The target was a bacterial DUF192 domain-containing protein with this sequence: MIGTPRLYHTTSGACLAERLEIANTAWTRLCGLMFRRALAQGHALWIRPCNGVHTFWMRFAIDVVYLDREMRIVKLIENLRPFRLTMPQRAARSVIELPAHTIVQTGIQLGDQLRAVREGA

The starting design was an 88-residue minibinder with this sequence: MDYSPEERALAPLATAIALAVLSEFDEEAAVNPDVDAETGTAYFYIKFKSGKYIEVRVNVRNGRIYVESNNEEDREEALKVIKEFFGI

Predicted complex (target, then binder):
């Protein structure tokens, strides 16, 4: 597959990310955005399975969206700074990391539905 | 380059060991990891809300493991987890 999925906020129809990178191996889930210099606007990282995040060795803050199995938002963290560790969220099955301030800019809220869409699906 | 290749190799290891140790304790904690690429050492310090702490240093070149805590049972549990992590 040569394209990454796009991330949509089902409630509003807004596109939250044009490039949704997926971390689904033990190594990629562990590393996440470690060492990267930035997470570009329109880019996101989807970590699955995942119920907690760390920002060790990161160089920028992020917004964090915790999702249940149906991709419904069960927790939001705005502007999570480097060198932090979150508590596990029991209801979460995956996490999406977004550029800082995306939550406030898009207005996504607890309970909202997200959807990942691949082209040609 | 802000981090050397050696630091980039050690940092995921320090993180993985710290998370493995923390997962054995059902308690909120702050974790402060670091690395020393010149010696090949992964460091981390875990401070629990209760006031308990666990300090760890693992030297990947010689296999030495140092664990300190203000609670001997926690020190022994952390050491056990780290040994299991490395298969020893």
């Amino acid at each position: 597959m040569i394209g990454t999925p796009r991330l949509y906020h089902t409630t509003s129809g807004a596109c939250l990310a044009e490039r949704l990178e997926i971390a689904n191996t033990a190594w990629t889930r562990l590393c996440g955005l470690m060492f990267r210099r930035a997470l570009a606007q329109g880019h996101a990282l989807w970590i699955r399975p995942c119920n907690g995040v760390h920002t060790f060795w990161m160089r920028f803050a992020i917004d964090v969206v915790y999702l249940d199995r149906e991709m419904r938002i069960v927790k939001l963290i705005e502007n999570l700074r480097p060198f932090r560790l979150t508590m596990p969220q029991r209801a979460a099955r995956s996490v999406i990391e977004l550029p800082a301030h995306t939550i406030v800019q898009t207005g996504i809220q607890l309970g909202d539905q997200l959807r990942a869409v691949r082209e040609g699906a | 380059m802000d981090y050397s290749p050696e630091e980039r190799a050690l940092a995921p290891l320090a993180t993985a060991i710290a998370l493995a140790v923390l997962s054995e304790f059902d308690e909120e904690a702050a974790v402060n990891p670091d690395v020393d690429a010149e010696t090949g050492t992964a460091y981390f310090y875990i401070k629990f809300k209760s006031g308990k702490y666990i300090e760890v240093r693992v030297n990947v070149r010689n296999g030495r493991i140092y664990v300190e805590s203000n609670n001997e049972e926690d020190r022994e549990e952390a050491l056990k987890v780290i040994k299991e992590f490395f298969g020893i």

The site was largely hydrophobic and rich in aromatic rings. Target Trp27, Leu30 and Cys31 lay in a helical stretch, while loops supplied Met34, Phe35, His54, Phe56, Trp57, Phe83, Leu85 and Met87, along with the positively charged Arg37 and Arg59. The binder met this surface mainly through its N-terminal loop, first helix and first strand, and its Asp2 formed salt bridges with both arginines. All structures and outcomes described here were computed predictions, assessed at the interface, and none was measured.

## Round 1: Pro33Ile

Binder Pro33, in the first strand, rested against target Phe56 and was replaced by isoleucine. Predicted binding was stronger, and the variant became the current lead. Ile33 kept the Phe56 contact, and binder Thr15 gained a hydrogen bond to target Trp57. Isoleucine probably suited the strand better, since it supplies the backbone NH that proline lacks while still offering a hydrophobic surface to the ring.

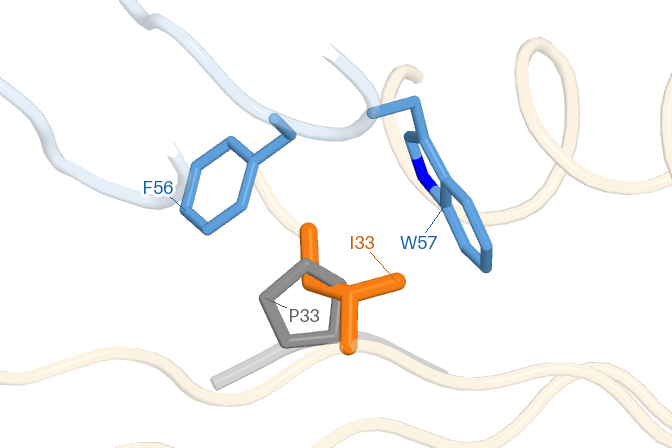
Pro33Ile is shown with the old side chain in gray, the new one in orange, and target Phe56 and Trp57 in blue. Throughout, dashed lines are the polar contacts of just the one model drawn; the description keeps to bonds found in a majority of the models.

## Round 2: Arg8Val

Arg8Val changed a residue in the binder's first helix that lay against target Phe35, close to the like charge of target Arg59. The variant was predicted to bind worse than the current lead and was dropped. Val8 still touched Phe35. Any relief from charge repulsion may have been outweighed by valine's shorter reach or by its branching at the beta carbon, which helices tend to disfavor.

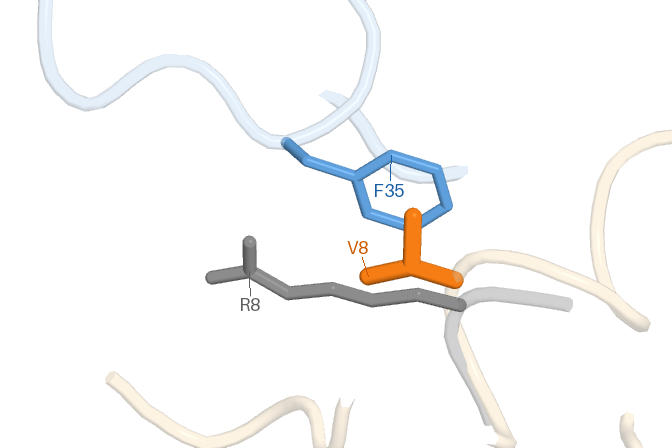
Arg8Val is shown beside target Phe35.

## Round 3: Pro12Trp and Ile33Trp

Tryptophan replaced both binder Pro12, which contacted target Trp27, Cys31, Met34 and Phe35 from the first helix, and binder Ile33, which met target Phe56. The pair scored far below the current lead and was discarded. The binder could not be placed reliably on the target. Crowding by the large rings was a plausible cause, though neither substitution was tested alone.

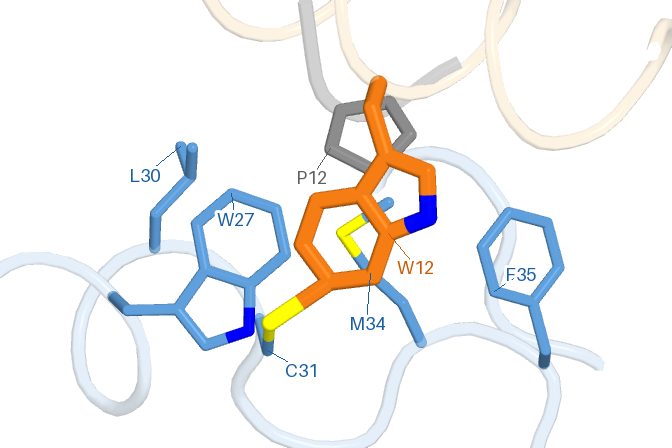
Pro12Trp is shown with target Trp27, Leu30, Cys31, Met34 and Phe35.

## Round 4: Ala11Asp

Binder Ala11, in the first helix, sat against target Phe35 and Trp57 before its change to aspartate. Predicted binding was much weaker, so alanine stayed. No dependable model of the complex emerged. A carboxylate pressed against these aromatic rings would probably lose its surrounding water without finding a compensating charge.

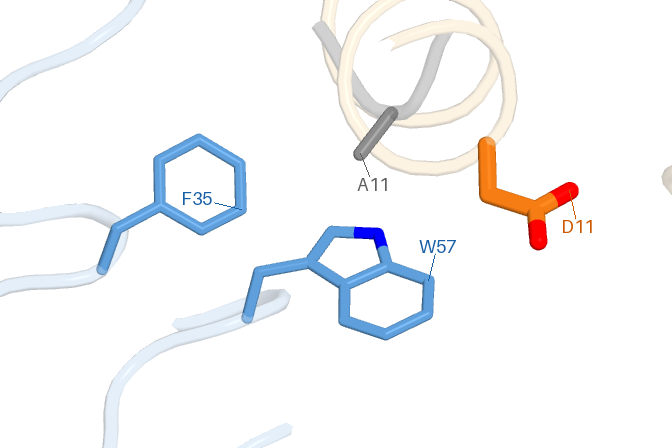
Ala11Asp is shown with target Phe35 and Trp57.

## Round 5: Arg8Ile

Arg8Ile put a hydrophobic side chain in place of the binder arginine that touched target Phe35 near target Arg59. It underperformed the current lead in silico and was not kept. Ile8 maintained the Phe35 contact and binder Leu19 reached target His54, but binder Asp2 lost its salt bridge to Arg59. Together with the valine result, this suggested that beta branching fitted poorly here.

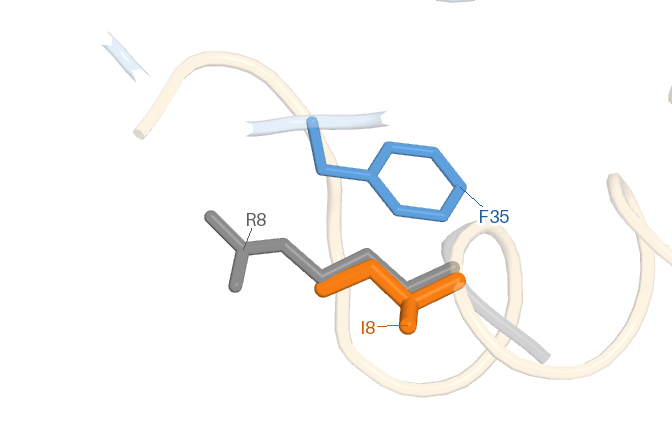
Arg8Ile is shown next to target Phe35.

## Round 6: Met1Leu, Leu22Met and Ile33Val

These substitutions spanned the interface. Binder Met1 had a backbone hydrogen bond with target Arg59, Leu22 in the first helix grazed target Leu85, and Ile33 in the first strand lay against target Phe56. The combination was expected to reduce affinity, and the current lead stood.

Met22 made fuller contact with Leu85, and Val33 touched both Phe56 and target Trp57, but Leu1 had no lasting contact. The lost hydrogen bond may have mattered, although the individual effects could not be separated.

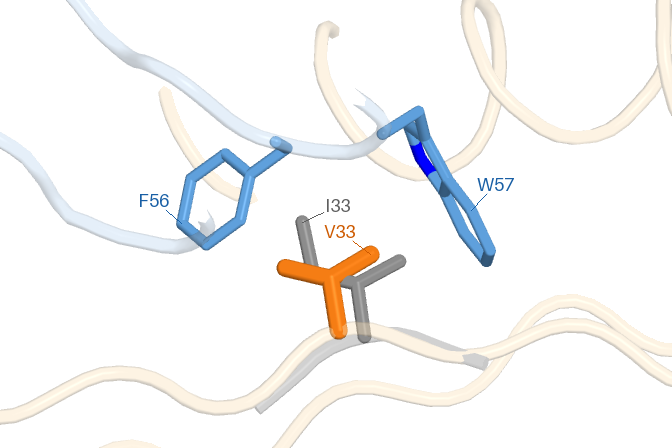
Ile33Val is shown with target Phe56 and Trp57.

## Round 7: Arg8Gln

Neutral glutamine replaced binder Arg8, the neighbor of target Phe35 and Arg59. Predicted binding was essentially unchanged, and arginine was retained. Gln8 still met Phe35, and binder Val31 picked up contact with target Leu85. The position apparently did not need a positive charge, and a long side chain without beta branching seemed sufficient.

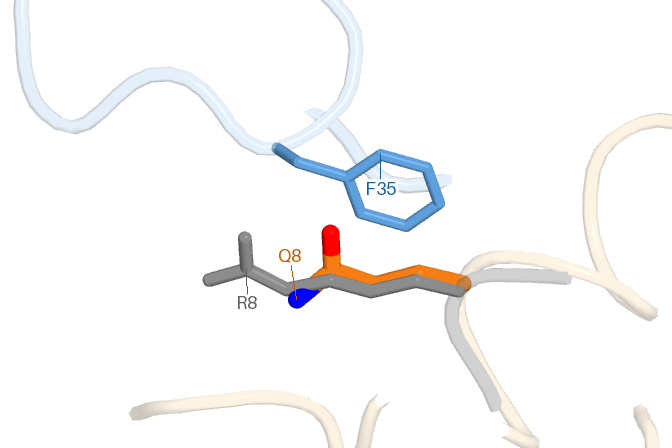
Arg8Gln is shown alongside target Phe35.

## Round 8: Glu28Val and Val35Glu

Glu28Val altered a binder loop residue touching target Met87, while Val35Glu altered a first-strand residue touching target Trp57. The variant was predicted to bind far worse than the current lead and was set aside. Its position on the target was too uncertain to assign contacts. Placing a charge against Trp57 was a likely liability, but the loop substitution could also have contributed.

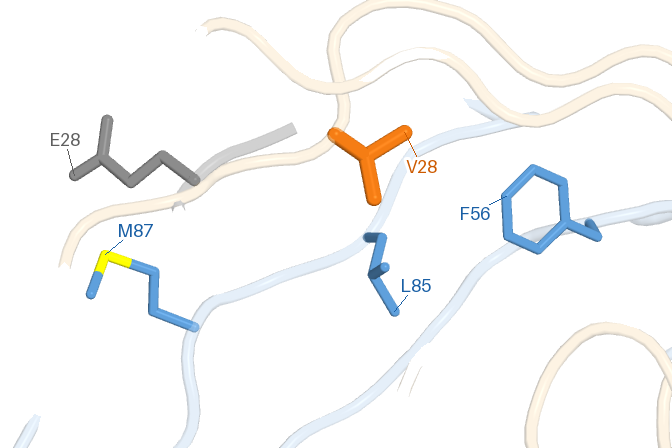
Glu28Val is shown with target Phe56, Leu85 and Met87, with the variant laid onto the earlier design's pose.

## Round 9: Leu22Pro

Binder Leu22, which only brushed target Leu85, was changed to proline. This scored far below the current lead and was rejected. The prediction gave no trustworthy bound arrangement. Because the original contact was so light, the likelier cause was distortion of the first helix, as proline cannot donate a helical backbone hydrogen bond.

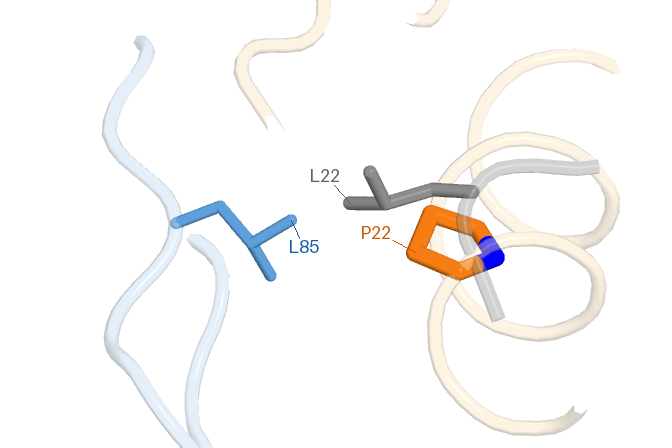
Leu22Pro is shown beside target Leu85.

## Round 10: Met1Val

Met1Val changed the binder's first residue, which had a backbone hydrogen bond with target Arg59. The variant performed about level with the current lead in silico and was not adopted. Val1 made only glancing contact with Arg59. The hydrogen bond therefore looked dispensable, which weakened it as an explanation for round 6.

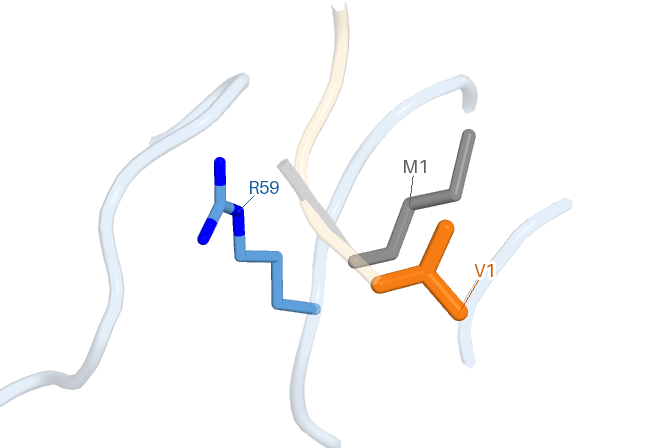
Met1Val is shown with target Arg59.

## Round 11: Asp34Gly

Asp34Gly removed a side chain from the binder's first strand, at a position that skimmed target Trp57. It was expected to enhance affinity and was carried into the current lead. Gly34 remained in marginal contact with Trp57, while neighboring Ile33 now settled against that ring. Removing a charge near the aromatic surface, or freeing the backbone to adjust, may have allowed the closer fit.

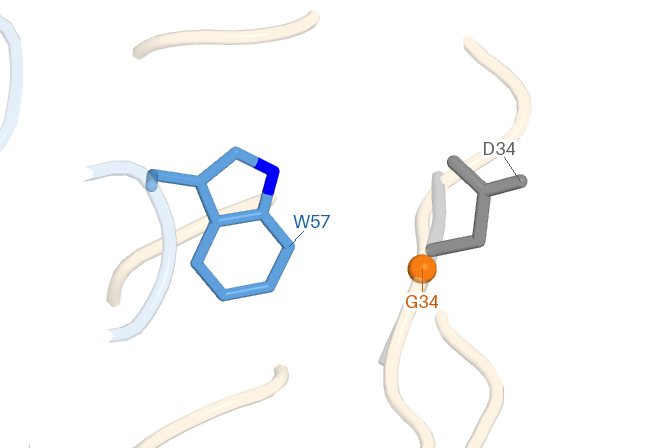
Asp34Gly is shown next to target Trp57.

## Round 12: Arg8Gly and Ala11Asn

Both substitutions fell in the binder's first helix, where Arg8 touched target Phe35 and Ala11 touched target Phe35 and Trp57. Predicted binding was far weaker than for the current lead, and neither was kept. The complex could not be modelled with confidence. Asn11 may have been too large and polar, echoing Asp11, but glycine could also have loosened the helix and given up contact with Phe35.

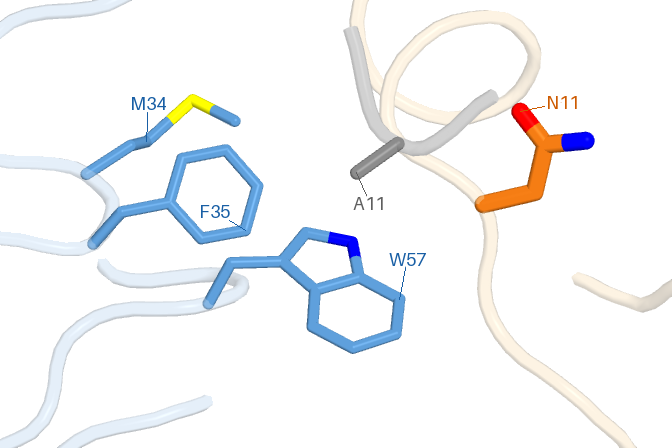
Ala11Asn is shown with target Met34, Phe35 and Trp57.

## Round 13: Tyr3Ile

Binder Tyr3, in the N-terminal loop, lay across target Phe35 and Trp57 and was exchanged for isoleucine. The variant underperformed the current lead by a wide margin in silico, so tyrosine stayed. Ile3 reached only Phe35. Binder Ile33 also lost contact with Trp57, and the salt bridge from binder Asp2 to target Arg59 disappeared. The broad tyrosine ring probably organized this region in a way that a smaller aliphatic group could not.

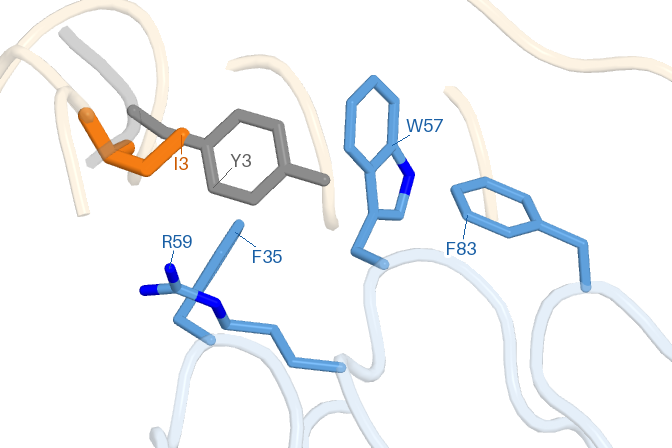
Tyr3Ile is shown with target Phe35, Trp57, Arg59 and Phe83.

## Round 14: Ala18Leu and Asp26Thr

Ala18Leu, in the first helix, and Asp26Thr, in the following loop, changed binder residues that had no consistent contact with the target. The pair was predicted to bind better, and both entered the current lead. Leu18 reached target Phe56, which binder Val31 no longer touched, and Thr26 lightly met target Met87. Leucine's longer hydrophobic reach offered a plausible explanation, but removal of the loop charge could have helped too.

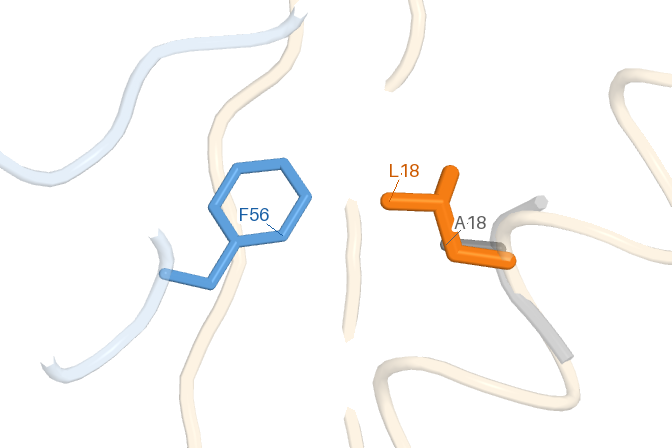
Ala18Leu is shown beside target Phe56.

## Round 15: Ala29Leu

Leucine replaced binder Ala29, a first-strand residue with no persistent target contact. The variant scored on a par with the current lead and was not carried forward. Leu29 just reached target Leu85, while binder Glu28 lost its contact with target Met87. The gain and the loss may have offset each other.

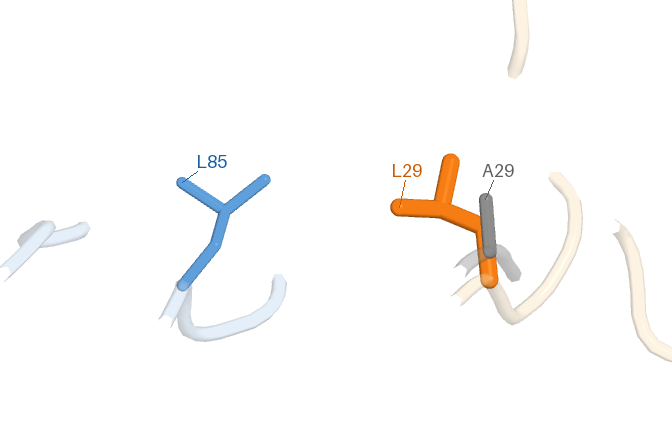
Ala29Leu is shown with target Leu85.

## Round 16: Glu68Lys and Lys80Arg

Glu68Lys reversed a charge in the binder's fourth strand, and Lys80Arg conserved one in its second helix. Neither original residue engaged the target steadily. Predicted binding stayed about the same, and the current lead was retained. The new side chains also stayed clear of the interface, which probably explained the neutral result. Binder Pro12 lost contact with target Phe35, for no evident reason.

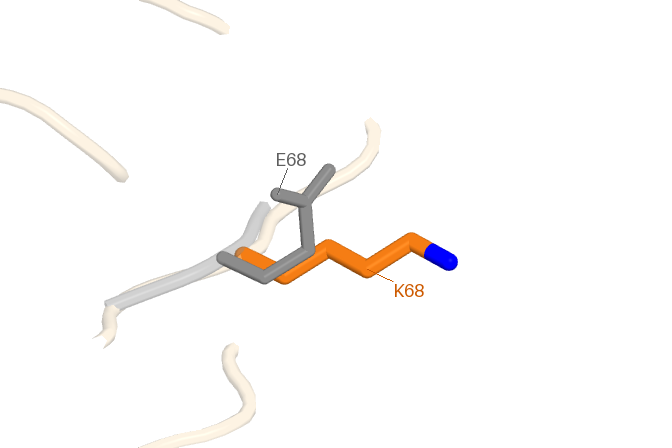
Glu68Lys is shown with no target residue close enough to be drawn.

## Round 17: Met1Asp, Pro12Ile and Leu22Val

Before these substitutions, binder Met1 had its backbone hydrogen bond with target Arg59. In the binder's first helix, Pro12 contacted target Trp27, Cys31, Met34 and Phe35, and Leu22 grazed target Leu85. The variant outperformed the current lead in silico and replaced it.

Asp1 kept the hydrogen bond, and Ile12 met Trp27, Cys31 and Phe35 but not Met34. Val22 sat more fully against Leu85, and binder Val31 regained target Phe56. A negative charge near Arg59, a better hydrophobic fit at position 12 and closer contact with Leu85 were all possible contributors, but none was isolated.

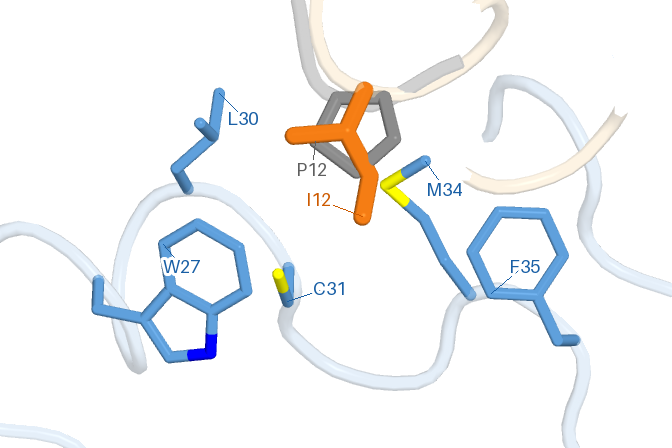
Pro12Ile is shown with target Trp27, Leu30, Cys31, Met34 and Phe35.

## Round 18: Arg8Lys

Arg8Lys conserved the positive charge of the binder residue that touched target Phe35 near target Arg59. It was expected to leave affinity about unchanged and was not adopted. Lys8 kept the Phe35 contact, although binder Asp2 lost its salt bridge to target Arg37. Like glutamine, lysine fitted the inference that this position accepted long, flexible side chains.

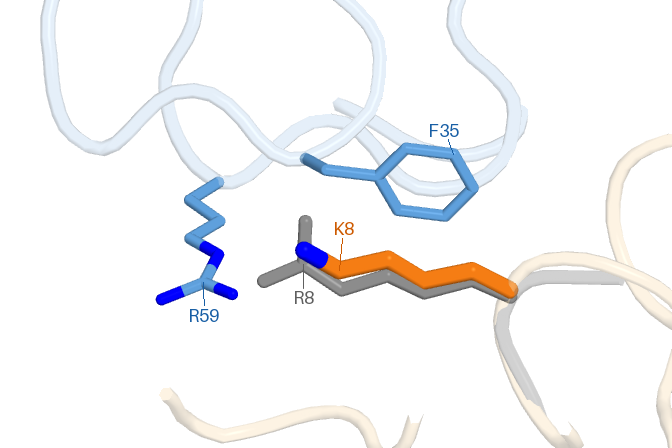
Arg8Lys is shown with target Phe35 and Arg59.

## The final design

The best design overall came from round 17 and had this sequence: DDYSPEERALAILATAILLAVVSEFTEEAAVNIGVDAETGTAYFYIKFKSGKYIEVRVNVRNGRIYVESNNEEDREEALKVIKEFFGI

It carried Met1Asp, Pro12Ile, Ala18Leu, Leu22Val, Asp26Thr, Pro33Ile and Asp34Gly. It was predicted to bind far better than the starting design, and its interface was modelled with confidence. Of these substitutions, only Pro33Ile and Asp34Gly had been tested individually.

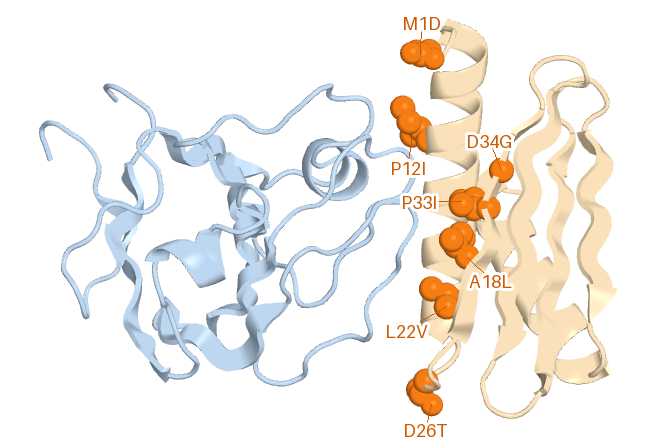
The final complex is shown with the target in pale blue, the binder in pale orange, and side chains that differ from the start as orange spheres.

## What the predictions favored

The predictions favored close, mostly nonpolar coverage of target Phe35, Phe56 and Trp57. Against Phe35 and Trp57, that meant an aromatic ring at binder position 3 and a small, nonpolar residue at position 11. In the binder's first strand, isoleucine was preferred to proline at position 33, where it ended up against target Phe56, Trp57 and Phe83, and glycine was preferred to aspartate at position 34. Binder Val35 covered Trp57, while binder Leu18 and Val31 covered Phe56.

Around this center, binder Ile12 met target Trp27, Cys31 and Phe35, binder Thr15 and Ala16 met target Leu30, and binder Val22 and Glu28 met target Leu85 and Met87, respectively. Medium-sized hydrophobic residues at positions 12, 18 and 22 were favored, though only as parts of combinations. An acidic N-terminus complemented target Arg37 and Arg59, with binder Asp2 supplying the salt bridges. Position 8 accepted arginine, lysine or glutamine about equally.

The predictions argued against valine or isoleucine at binder position 8, aspartate at 11, proline at 22, and trading the ring at 3 for isoleucine. Tryptophans at 12 and 33, glycine at 8 with asparagine at 11, and valine at 28 with glutamate at 35 were strongly disfavored as pairs, which suggested caution with very bulky or polar groups against the target's aromatic surface.